Biochemist: The target is a nuclear transport factor 2 family protein from a Geodermatophilaceae bacterium: MSTPLDLIVAWHDAVRDRDLEAVAGLVHSDVEVGGPKGSGHGVDLIREWVQTSGIGLEIESFLQRGLTFVVGQEATWPDPDAAGGRTQPVAVASVFVVQGARISKILRFDEAEAALEAAGFRSTPN

The starting binder is a nanobody: EVQLVESGGGVVQPGGSLRLSCVASRILVSKRLMAWYRQTPGNQRDWLATIDKFGTTKYADSVKGRFTVSRDNAKNTVYLQMNSLRPEDTALYYCRDLVKSYWGQGTLVTVSS

Backbone model:
């Protein structure tokens, strides 16, 4: 039986491996998917985004409150002019929500503070 | 190419303590989200604890207050201090690099008598 953290890690593995069936299989069919330019719903959106962006994501940290995670990540993208063919890593963050055995929400942010606000985490932790 | 080598397992009486070590090669534990898992026969591996690159630790409820994860960056080693051990803690213990999903070979802890 997979924990919520294990689902999030497996999703990152699937993105790294470009395994679009696994990316889709780890989320609900109506998964909420979002970035800086807005959000939508549906497994096809997350599959398309992973495929077309070429994004690589590596987990660095997480905060958890219930089934909601704020995950700190390093992002890279394809760059044919860069050594190794990818950009230098950029620190980003995402909100993940798990329901049952699947991810129901994946919201990407350029900064951890925006992810914390979106997740409803307090700016003064207690 | 990345290797994680666990050690420190053994046989201990209930109420006893052990410290497990995980020595890493080809990665820096200081820059990774590192985890400990354990597995009993016939079951999936269970997450126990993490330590992230900022030094923040998290624990599963089953071990909170009894187990402590830490690291020594100079030795590139992650530790699991296990106190107040119980027979149900008997398992094969694994170190894991969650960033790239690398696993060690495991070290056996037996709590008996």
């Amino acid at each position: 039986m997979s924990t919520p953290l294990d689902l999030i890690v497996a999703w990152h593995d699937a993105v790294r491996d470009r395994d679009l069936e696994a990316v889709a299989g780890l989320v609900h069919s109506d998964v909420e998917v979002g970035g800086p330019k807005g959000s939508g719903h549906g497994v096809d959106l997350i599959r398309e985004w992973v495929q077309t962006s070429g994004i690589g994501l590596e987990i660095e940290s997480f905060l958890q409150r219930g089934l909601t995670f704020v995950v700190g990540q390093e992002a890279t993208w394809p760059d044919p002019d860069a050594a190794g063919g990818r950009t230098q890593p950029v620190a980003v963050a995402s909100v993940f929500v798990v329901q049952g055995a699947r991810i129901s929400k994946i919201l990407r942010f350029d900064e951890a503070e925006a992810a914390l606000e979106a997740a409803g985490f307090r700016s003064t932790p207690n | 190419e990345v290797q994680l080598v666990e050690s420190g397992g053994g046989v201990v009486q209930p109420g006893g303590s052990l410290r497990l070590s995980c020595v890493a090669s080809r990665i820096l534990v200081s820059k990774r989200l590192m985890a400990w898992y354990r597995q009993t026969p016939g079951n999936q591996r269970d997450w126990l604890a993490t330590i992230d690159k900022f030094g923040t630790t998290k624990y599963a409820d089953s071990v909170k207050g009894r187990f402590t994860v830490s690291r020594d960056n100079a030795k590139n080693t992650v530790y699991l201090q296990m106190n107040s051990l119980r027979p149900e803690d008997t398992a094969l213990y694994y170190c894991r690099d969650l960033v790239k999903s690398y696993w060690g070979q495991g070290t056996l802890v037996t709590v008996s008598s």

Where do they meet?

Structural biologist: On a helical stretch of the target bearing Leu5, Asp6, Val9, Asp13 and Arg16, and on a strand running from Glu58 to Leu63. Numbering is sequential along each chain, with no antibody scheme. Every structure and binding outcome here is a computer prediction, not a measurement. Each trial is compared with the parent sequence, meaning the best design so far.

Biochemist: The binder's Phe54, in CDR2, rests against target Ser61. Imagine a version differing only by Phe54→Tyr. How would its affinity compare?

Structural biologist: Predicted affinity is far lower, and no reliable binding pose emerges. Tyrosine adds just a hydroxyl, so the spot may lack room or a partner for a polar ring tip.

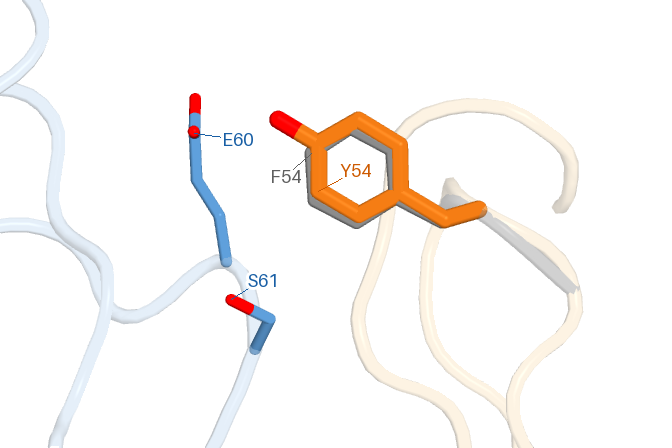
Phe54→Tyr overlaid on the parent's pose near target Glu60 and Ser61, with the old side chain gray, the new one orange and target residues blue. Only one of the repeated predictions is pictured each time, with dashes for its possible hydrogen bonds; some don't hold up in repeat predictions, and the text doesn't count them.

Biochemist: In CDR1, Leu33 packs against target Ile59. In CDR3, Val99 touches target Glu58 and hydrogen-bonds through its backbone to Arg16. How does Leu33→Val/Val99→Ile compare with the parent sequence?

Structural biologist: It falls far short in the prediction, with no dependable pose. Both swaps stay hydrophobic, so lost reach at 33 or added bulk at 99 could be responsible.

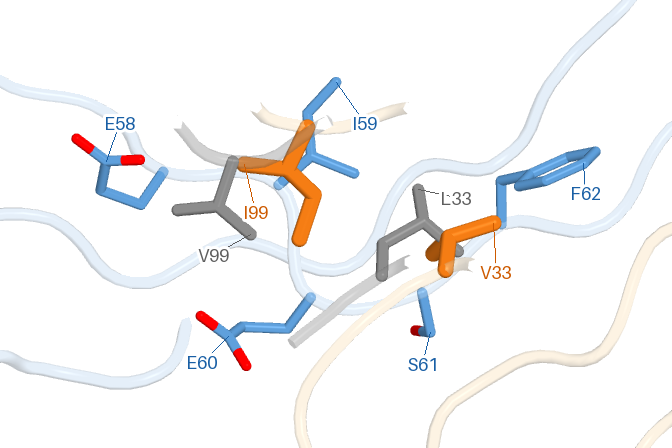
Leu33→Val/Val99→Ile beside the target strand from Glu58 to Phe62.

Biochemist: With Val99 still facing target Glu58 and Arg16, does Val99→Thr improve binding?

Structural biologist: Yes, predicted binding improves greatly, and this becomes the parent sequence. Thr99 keeps both contacts and adds a hydrogen bond to the backbone of target Ile59. Nearby, binder Leu33 gains contact with target Glu60, while binder Lys100 gains packing against Glu58 and a backbone hydrogen bond to Arg16. Threonine has valine's shape with a hydroxyl replacing a methyl, which probably anchors the loop to the strand without crowding it.

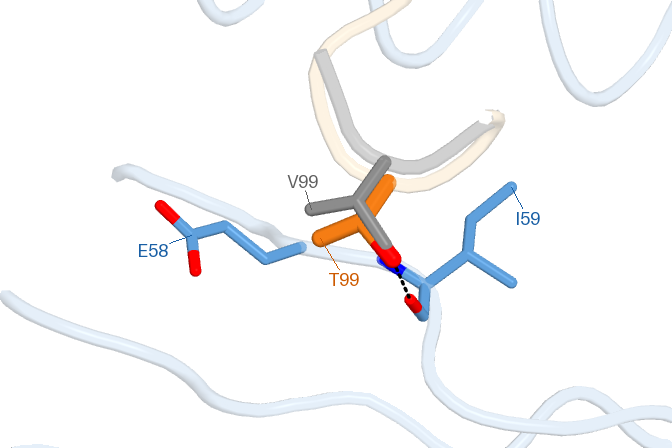
Val99→Thr with target Glu58 and Ile59.

Biochemist: That Lys100 also forms a salt bridge with target Glu58, and binder Phe54 lies against Ser61. Does Phe54→Asp/Lys100→Gly weaken the interaction?

Structural biologist: Yes, severely in the model, which finds no convincing pose. The pair removes a ring and a salt bridge while making the binder more negative against an acidic strand. Either swap could account for it.

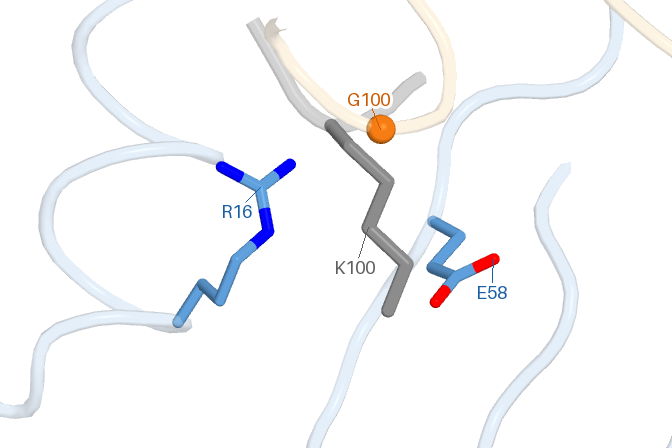
Lys100→Gly with target Arg16 and Glu58.

Biochemist: Asp52 in CDR2 also packs against target Ser61. Would you expect Asp52→Leu to help engagement?

Structural biologist: No, it should hinder it badly, and the predicted pose becomes uncertain. Leucine is bulkier and its side chain cannot hydrogen-bond, so this position may need something short and polar.

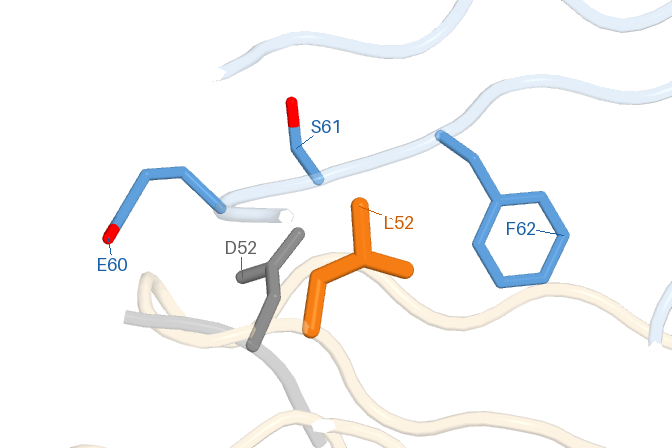
Asp52→Leu with target Glu60, Ser61 and Phe62.

Biochemist: Also in CDR2, Thr50 touches target Phe62, and Lys53 packs against Glu60 and forms salt bridges with Glu60 and Glu74. How does Thr50→Trp/Lys53→Gln alter the interaction?

Structural biologist: The predicted interaction is greatly diminished, leaving no trustworthy pose. Tryptophan may be too large beside the target's ring, and glutamine has no charge to offer the glutamates. This trial cannot separate the two effects.

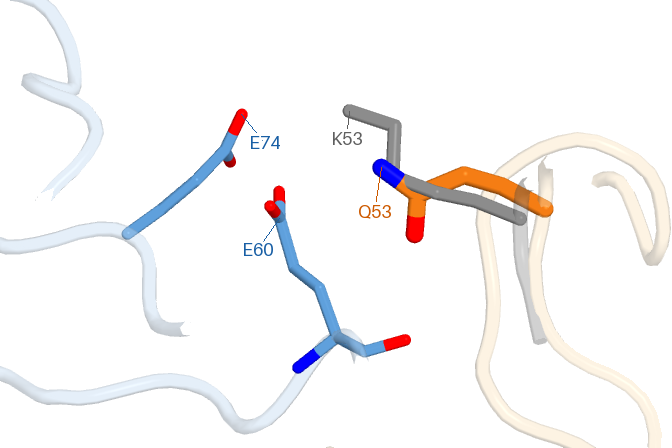
Lys53→Gln overlaid on the parent's pose, with target Glu60 and Glu74.

Biochemist: Binder Leu33 lies against target Ile59 and Glu60, and binder Lys100 pairs with Glu58. What would Leu33→Lys/Lys100→Glu do to affinity?

Structural biologist: Computed affinity is much lower, without a settled pose. Glu100 would face a like charge, and Lys33 would bring a charge up to a hydrophobic isoleucine. Both are plausible penalties.

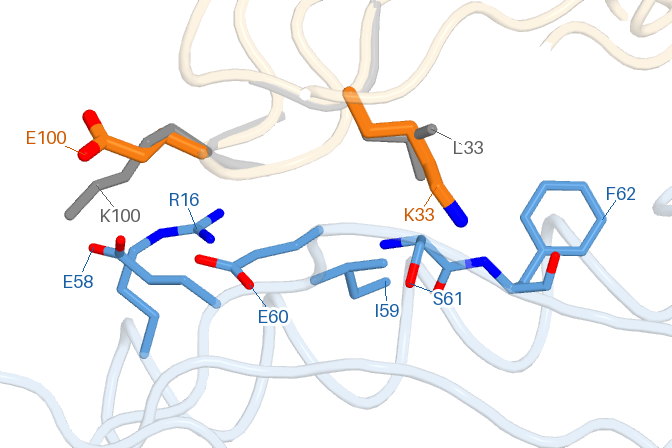
Leu33→Lys/Lys100→Glu overlaid on the parent's pose, with target Arg16 and Glu58 through Phe62.

Biochemist: Binder Lys53 pairs with target Glu60 and Glu74, while Arg96 in CDR3 pairs with target Asp6 and Asp13. How does Lys53→Met/Arg96→Val measure up?

Structural biologist: It is predicted to fall well short of the parent sequence, and the model cannot place it with confidence. Neither replacement can form a salt bridge, so charge pairing with both the strand and the helix is probably lost.

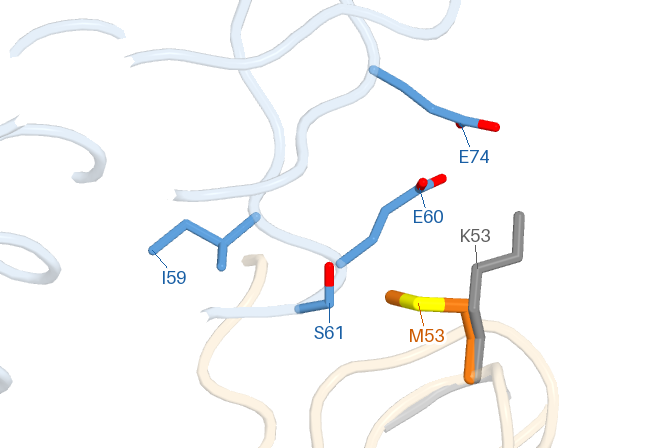
Lys53→Met overlaid on the parent's pose, with target Ile59, Glu60, Ser61 and Glu74.

Biochemist: Back to binder Asp52, against target Ser61. Does Asp52→Gln bind better?

Structural biologist: No, predicted binding declines sharply. Gln52 packs against target Phe62 and hydrogen-bonds to its backbone, but binder Leu33 and Lys53 lose their packing against Glu60, and Thr50 loses Phe62. The longer side chain seems to make its own contacts at its neighbors' expense.

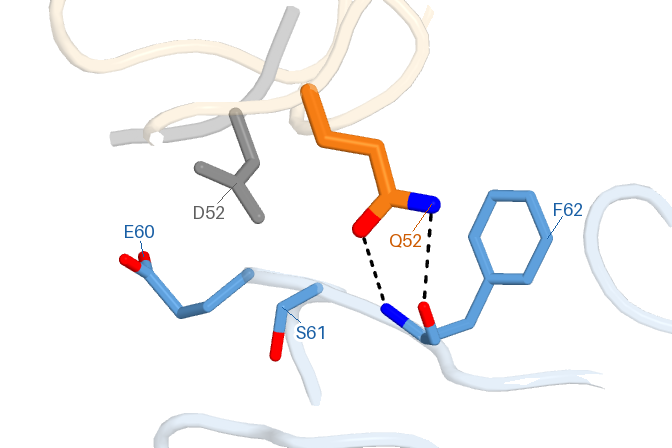
Asp52→Gln with target Glu60, Ser61 and Phe62.

Biochemist: The binder's Lys58, in CDR2, touches target Phe62 and Leu63, and its Leu98, in CDR3, touches Val9. Does Lys58→Asn/Leu98→Ile weaken the interaction?

Structural biologist: No, the predicted interaction tightens, and both swaps join Thr99 in the parent sequence. Asn58 retains only Phe62, and Ile98 still rests against Val9. Several contacts actually disappear: binder Tyr37's hydrogen bond to target Asp6, Gln44's packing against target Met1, and Lys100's backbone bond to target Arg16. Isoleucine may fit the helix better, but the contacts don't explain the gain, and neither swap can be credited alone.

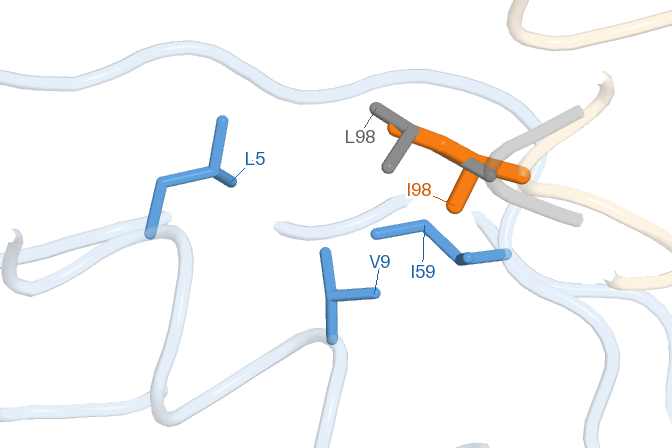
Leu98→Ile with target Leu5, Val9 and Ile59.

Biochemist: Lys31 in CDR1 only grazes target Glu60, and binder Arg96 now pairs with Asp13 alone. Should Lys31→Arg/Arg96→His help engagement?

Structural biologist: No, it is expected to hinder it greatly. Neither new residue holds a stable contact with the target, and binder Leu33 loses Glu60. Histidine is shorter than arginine and mostly neutral, so the missing salt bridge is a likely cause, though Arg31 may contribute.

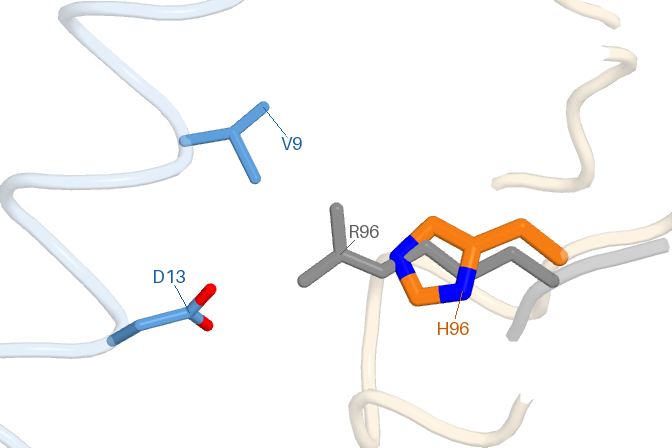
Arg96→His with target Val9 and Asp13.

Biochemist: With binder Phe54 against target Ser61 and Arg96 paired with Asp13, how does Phe54→Val/Arg96→Thr change things?

Structural biologist: The modelled interaction is much diminished, and the pose is unresolved. Both replacements are short, so they may simply fail to reach the target, and threonine lacks the charge as well.

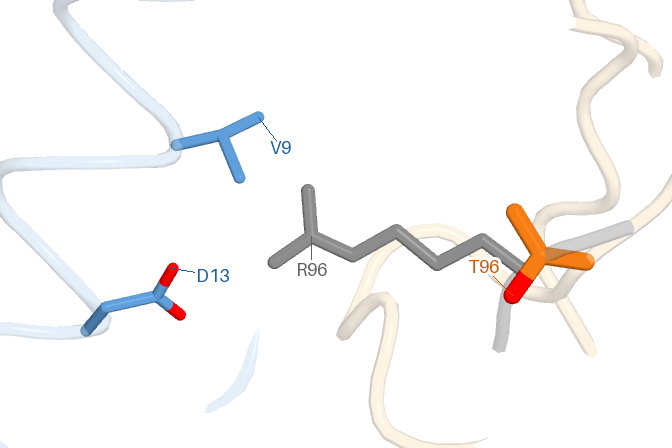
Arg96→Thr with target Val9 and Asp13.

Biochemist: Binder Asp52 touches target Ser61, and Ile98 touches Val9. How would affinity compare with Asp52→Glu/Ile98→Lys?

Structural biologist: Far lower by prediction, with no credible pose. Glutamate keeps the charge at 52 but adds length, while lysine puts a charge against a hydrophobic patch of the helix. Either might disrupt the fit.

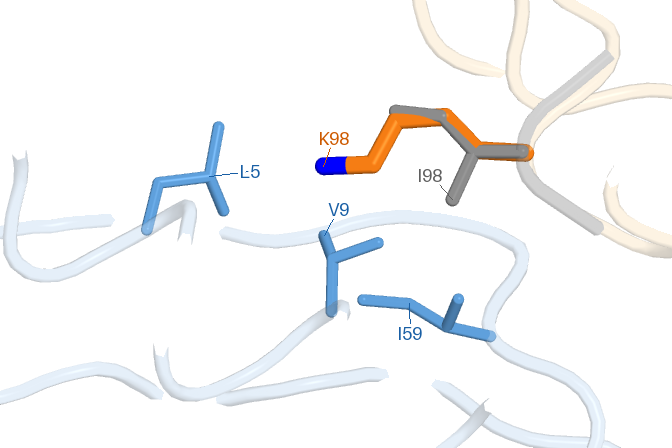
Ile98→Lys overlaid on the parent's pose, with target Leu5, Val9 and Ile59.

Biochemist: Binder Lys100 still packs against target Glu58 and forms a salt bridge with it. How does Lys100→His compare with the parent sequence?

Structural biologist: It falls far short in predicted affinity. His100 keeps the packing, but offers a hydrogen bond to Glu58 in place of the salt bridge. As a lone swap, it suggests that the positive charge matters, consistent with the pairs containing glycine or glutamate here.

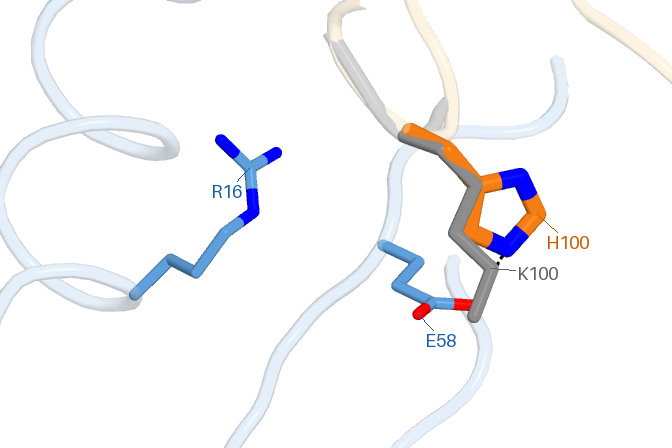
Lys100→His with target Arg16 and Glu58.

Biochemist: Does Phe54→Gln, replacing the binder's ring against target Ser61, improve binding?

Structural biologist: No, computed binding declines, though less steeply than with tyrosine. Gln54 makes no lasting contact with the target, and binder Lys53 stops packing against Glu60, although framework Trp47 gains contact with target Phe62. Taken with the other variants at 54, this suggests that a flat, wholly nonpolar ring fits best.

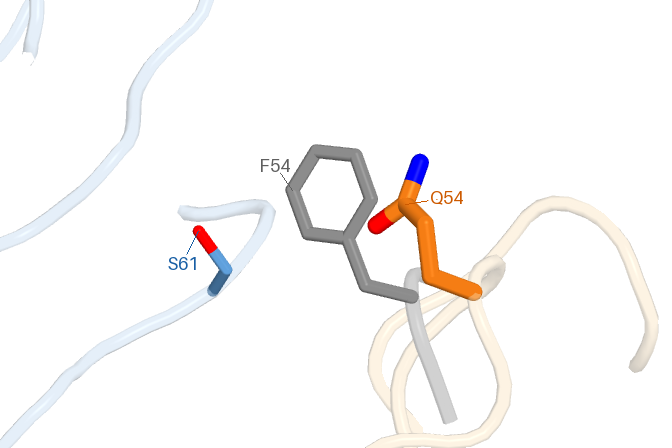
Phe54→Gln with target Ser61.

Biochemist: Asp52→Glu/Arg96→Lys keeps both binder charges, the first beside target Ser61 and the second where arginine pairs with Asp13. Does it weaken the interaction?

Structural biologist: Yes, markedly in the prediction, and no firm pose is found. Charge alone appears insufficient: glutamate may be too long, or lysine may lack the reach and hydrogen-bonding geometry of arginine.

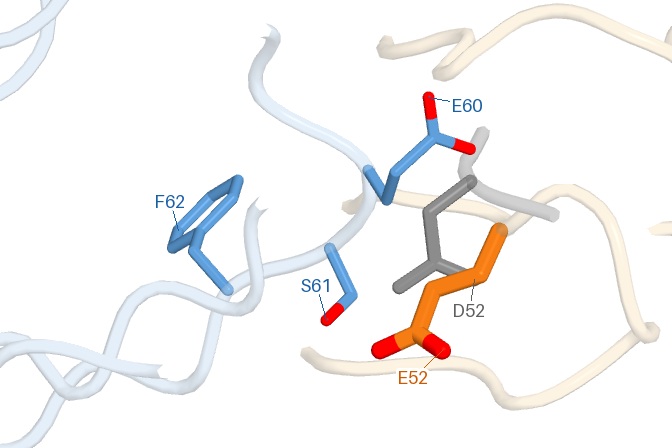
Asp52→Glu with target Glu60, Ser61 and Phe62.

Biochemist: Binder Arg96 pairs with target Asp13, while Ser101 in CDR3 now just brushes Asp13 and Arg16. Would you expect Arg96→Ser/Ser101→Lys to help?

Structural biologist: No, modelled engagement suffers greatly. Lys101 takes over the salt bridge to Asp13, and Ser96 has no steady partner. Binder Tyr37 regains its hydrogen bond to target Asp6, Asn58 bonds to the backbone of target Gln64, and Ile98 reaches Leu5. However, Leu33 loses Ile59 and Glu60, and Thr99 loses its backbone bond to Arg16. The binder appears to shift, giving up contacts that matter more than those it gains.

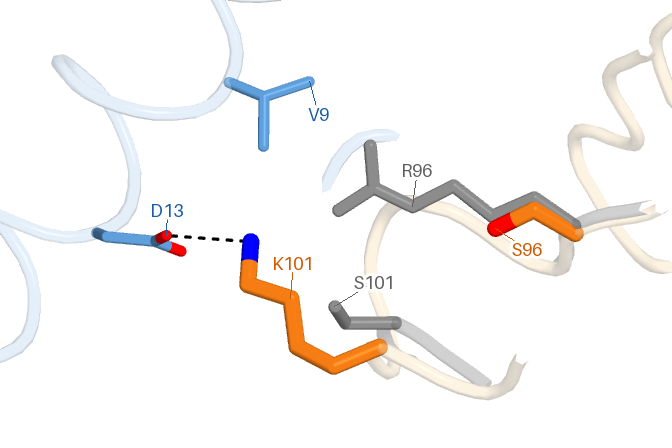
Arg96→Ser/Ser101→Lys with the parent overlaid on the variant's pose, beside target Val9 and Asp13.

Biochemist: How does Asp52→Ile, at the binder's contact with target Ser61, alter the interaction?

Structural biologist: It is strongly diminished in the model, with no well-defined pose. Leucine, glutamine and isoleucine all rank far below aspartate as lone swaps, as do both pairs containing glutamate. All are larger, which points to a tight space suited to a compact polar group.

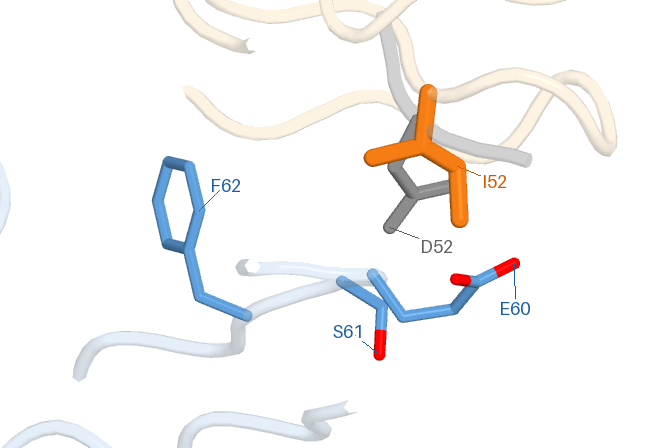
Asp52→Ile with target Glu60, Ser61 and Phe62.

Biochemist: Binder Leu33 now packs against target Ile59, Glu60 and Phe62. How would affinity compare with Leu33→Phe?

Structural biologist: Predicted affinity is lower. Phe33 touches the same residues, and new hydrogen bonds link binder Trp47 to target Thr3 and binder Asp52 to the backbone of Phe62. But binder Thr50 loses its contact with Phe62. The ring may nudge the packing out of place, though the contacts don't clearly explain the decline.

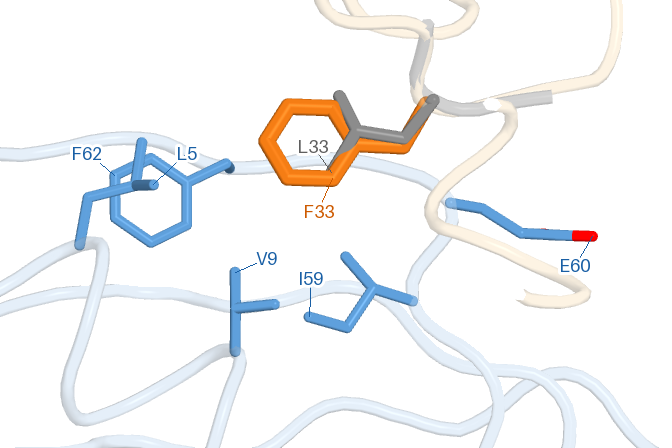
Leu33→Phe with target Leu5, Val9, Ile59, Glu60 and Phe62.

Biochemist: Which design comes out best overall?

Structural biologist: The one carrying Lys58→Asn/Leu98→Ile/Val99→Thr. Its predicted binding is far better than the starting design's, and the model is confident about the interface. Its sequence is: EVQLVESGGGVVQPGGSLRLSCVASRILVSKRLMAWYRQTPGNQRDWLATIDKFGTTNYADSVKGRFTVSRDNAKNTVYLQMNSLRPEDTALYYCRDITKSYWGQGTLVTVSS

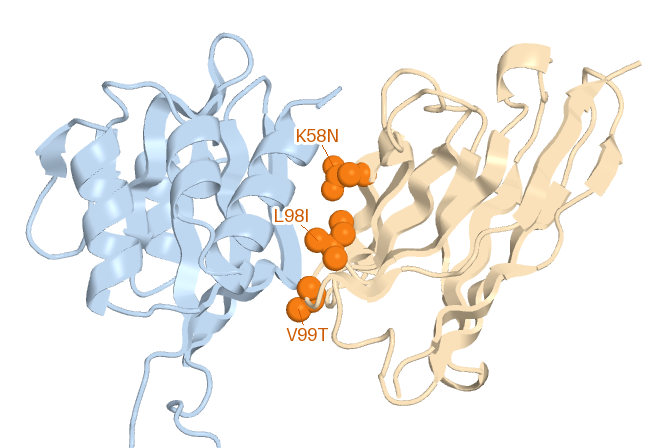
The whole final complex, with the target pale blue, the binder pale orange and the side chains that differ from the start as orange spheres.

Biochemist: So what does this target want from a binder?

Structural biologist: The predictions favor closely fitted packing flanked by positive charges. Binder Leu33 covers target Ile59, Glu60 and Phe62, Ile98 meets Val9, and Trp47 meets Thr3 and Leu5. Modest polar residues, Thr50 and Asn58, lie against target Phe62, while a compact Asp52 and a nonpolar Phe54 ring meet Ser61. The clearest gain comes from threonine at binder position 99, small enough to fit and able to hydrogen-bond to the target strand's backbone.

Around these, binder Lys53 pairs with target Glu60, Arg96 with Asp13, and Lys100 with Glu58. The evidence is most direct for Lys100, since the other two change only in paired swaps.

The predictions argue against removing those charges, enlarging position 52, making 54 polar, or putting a ring at 33. They also warn against judging a swap by its new contacts alone, since several variants here gain hydrogen bonds, lose packing against the target strand, and are predicted to bind less well.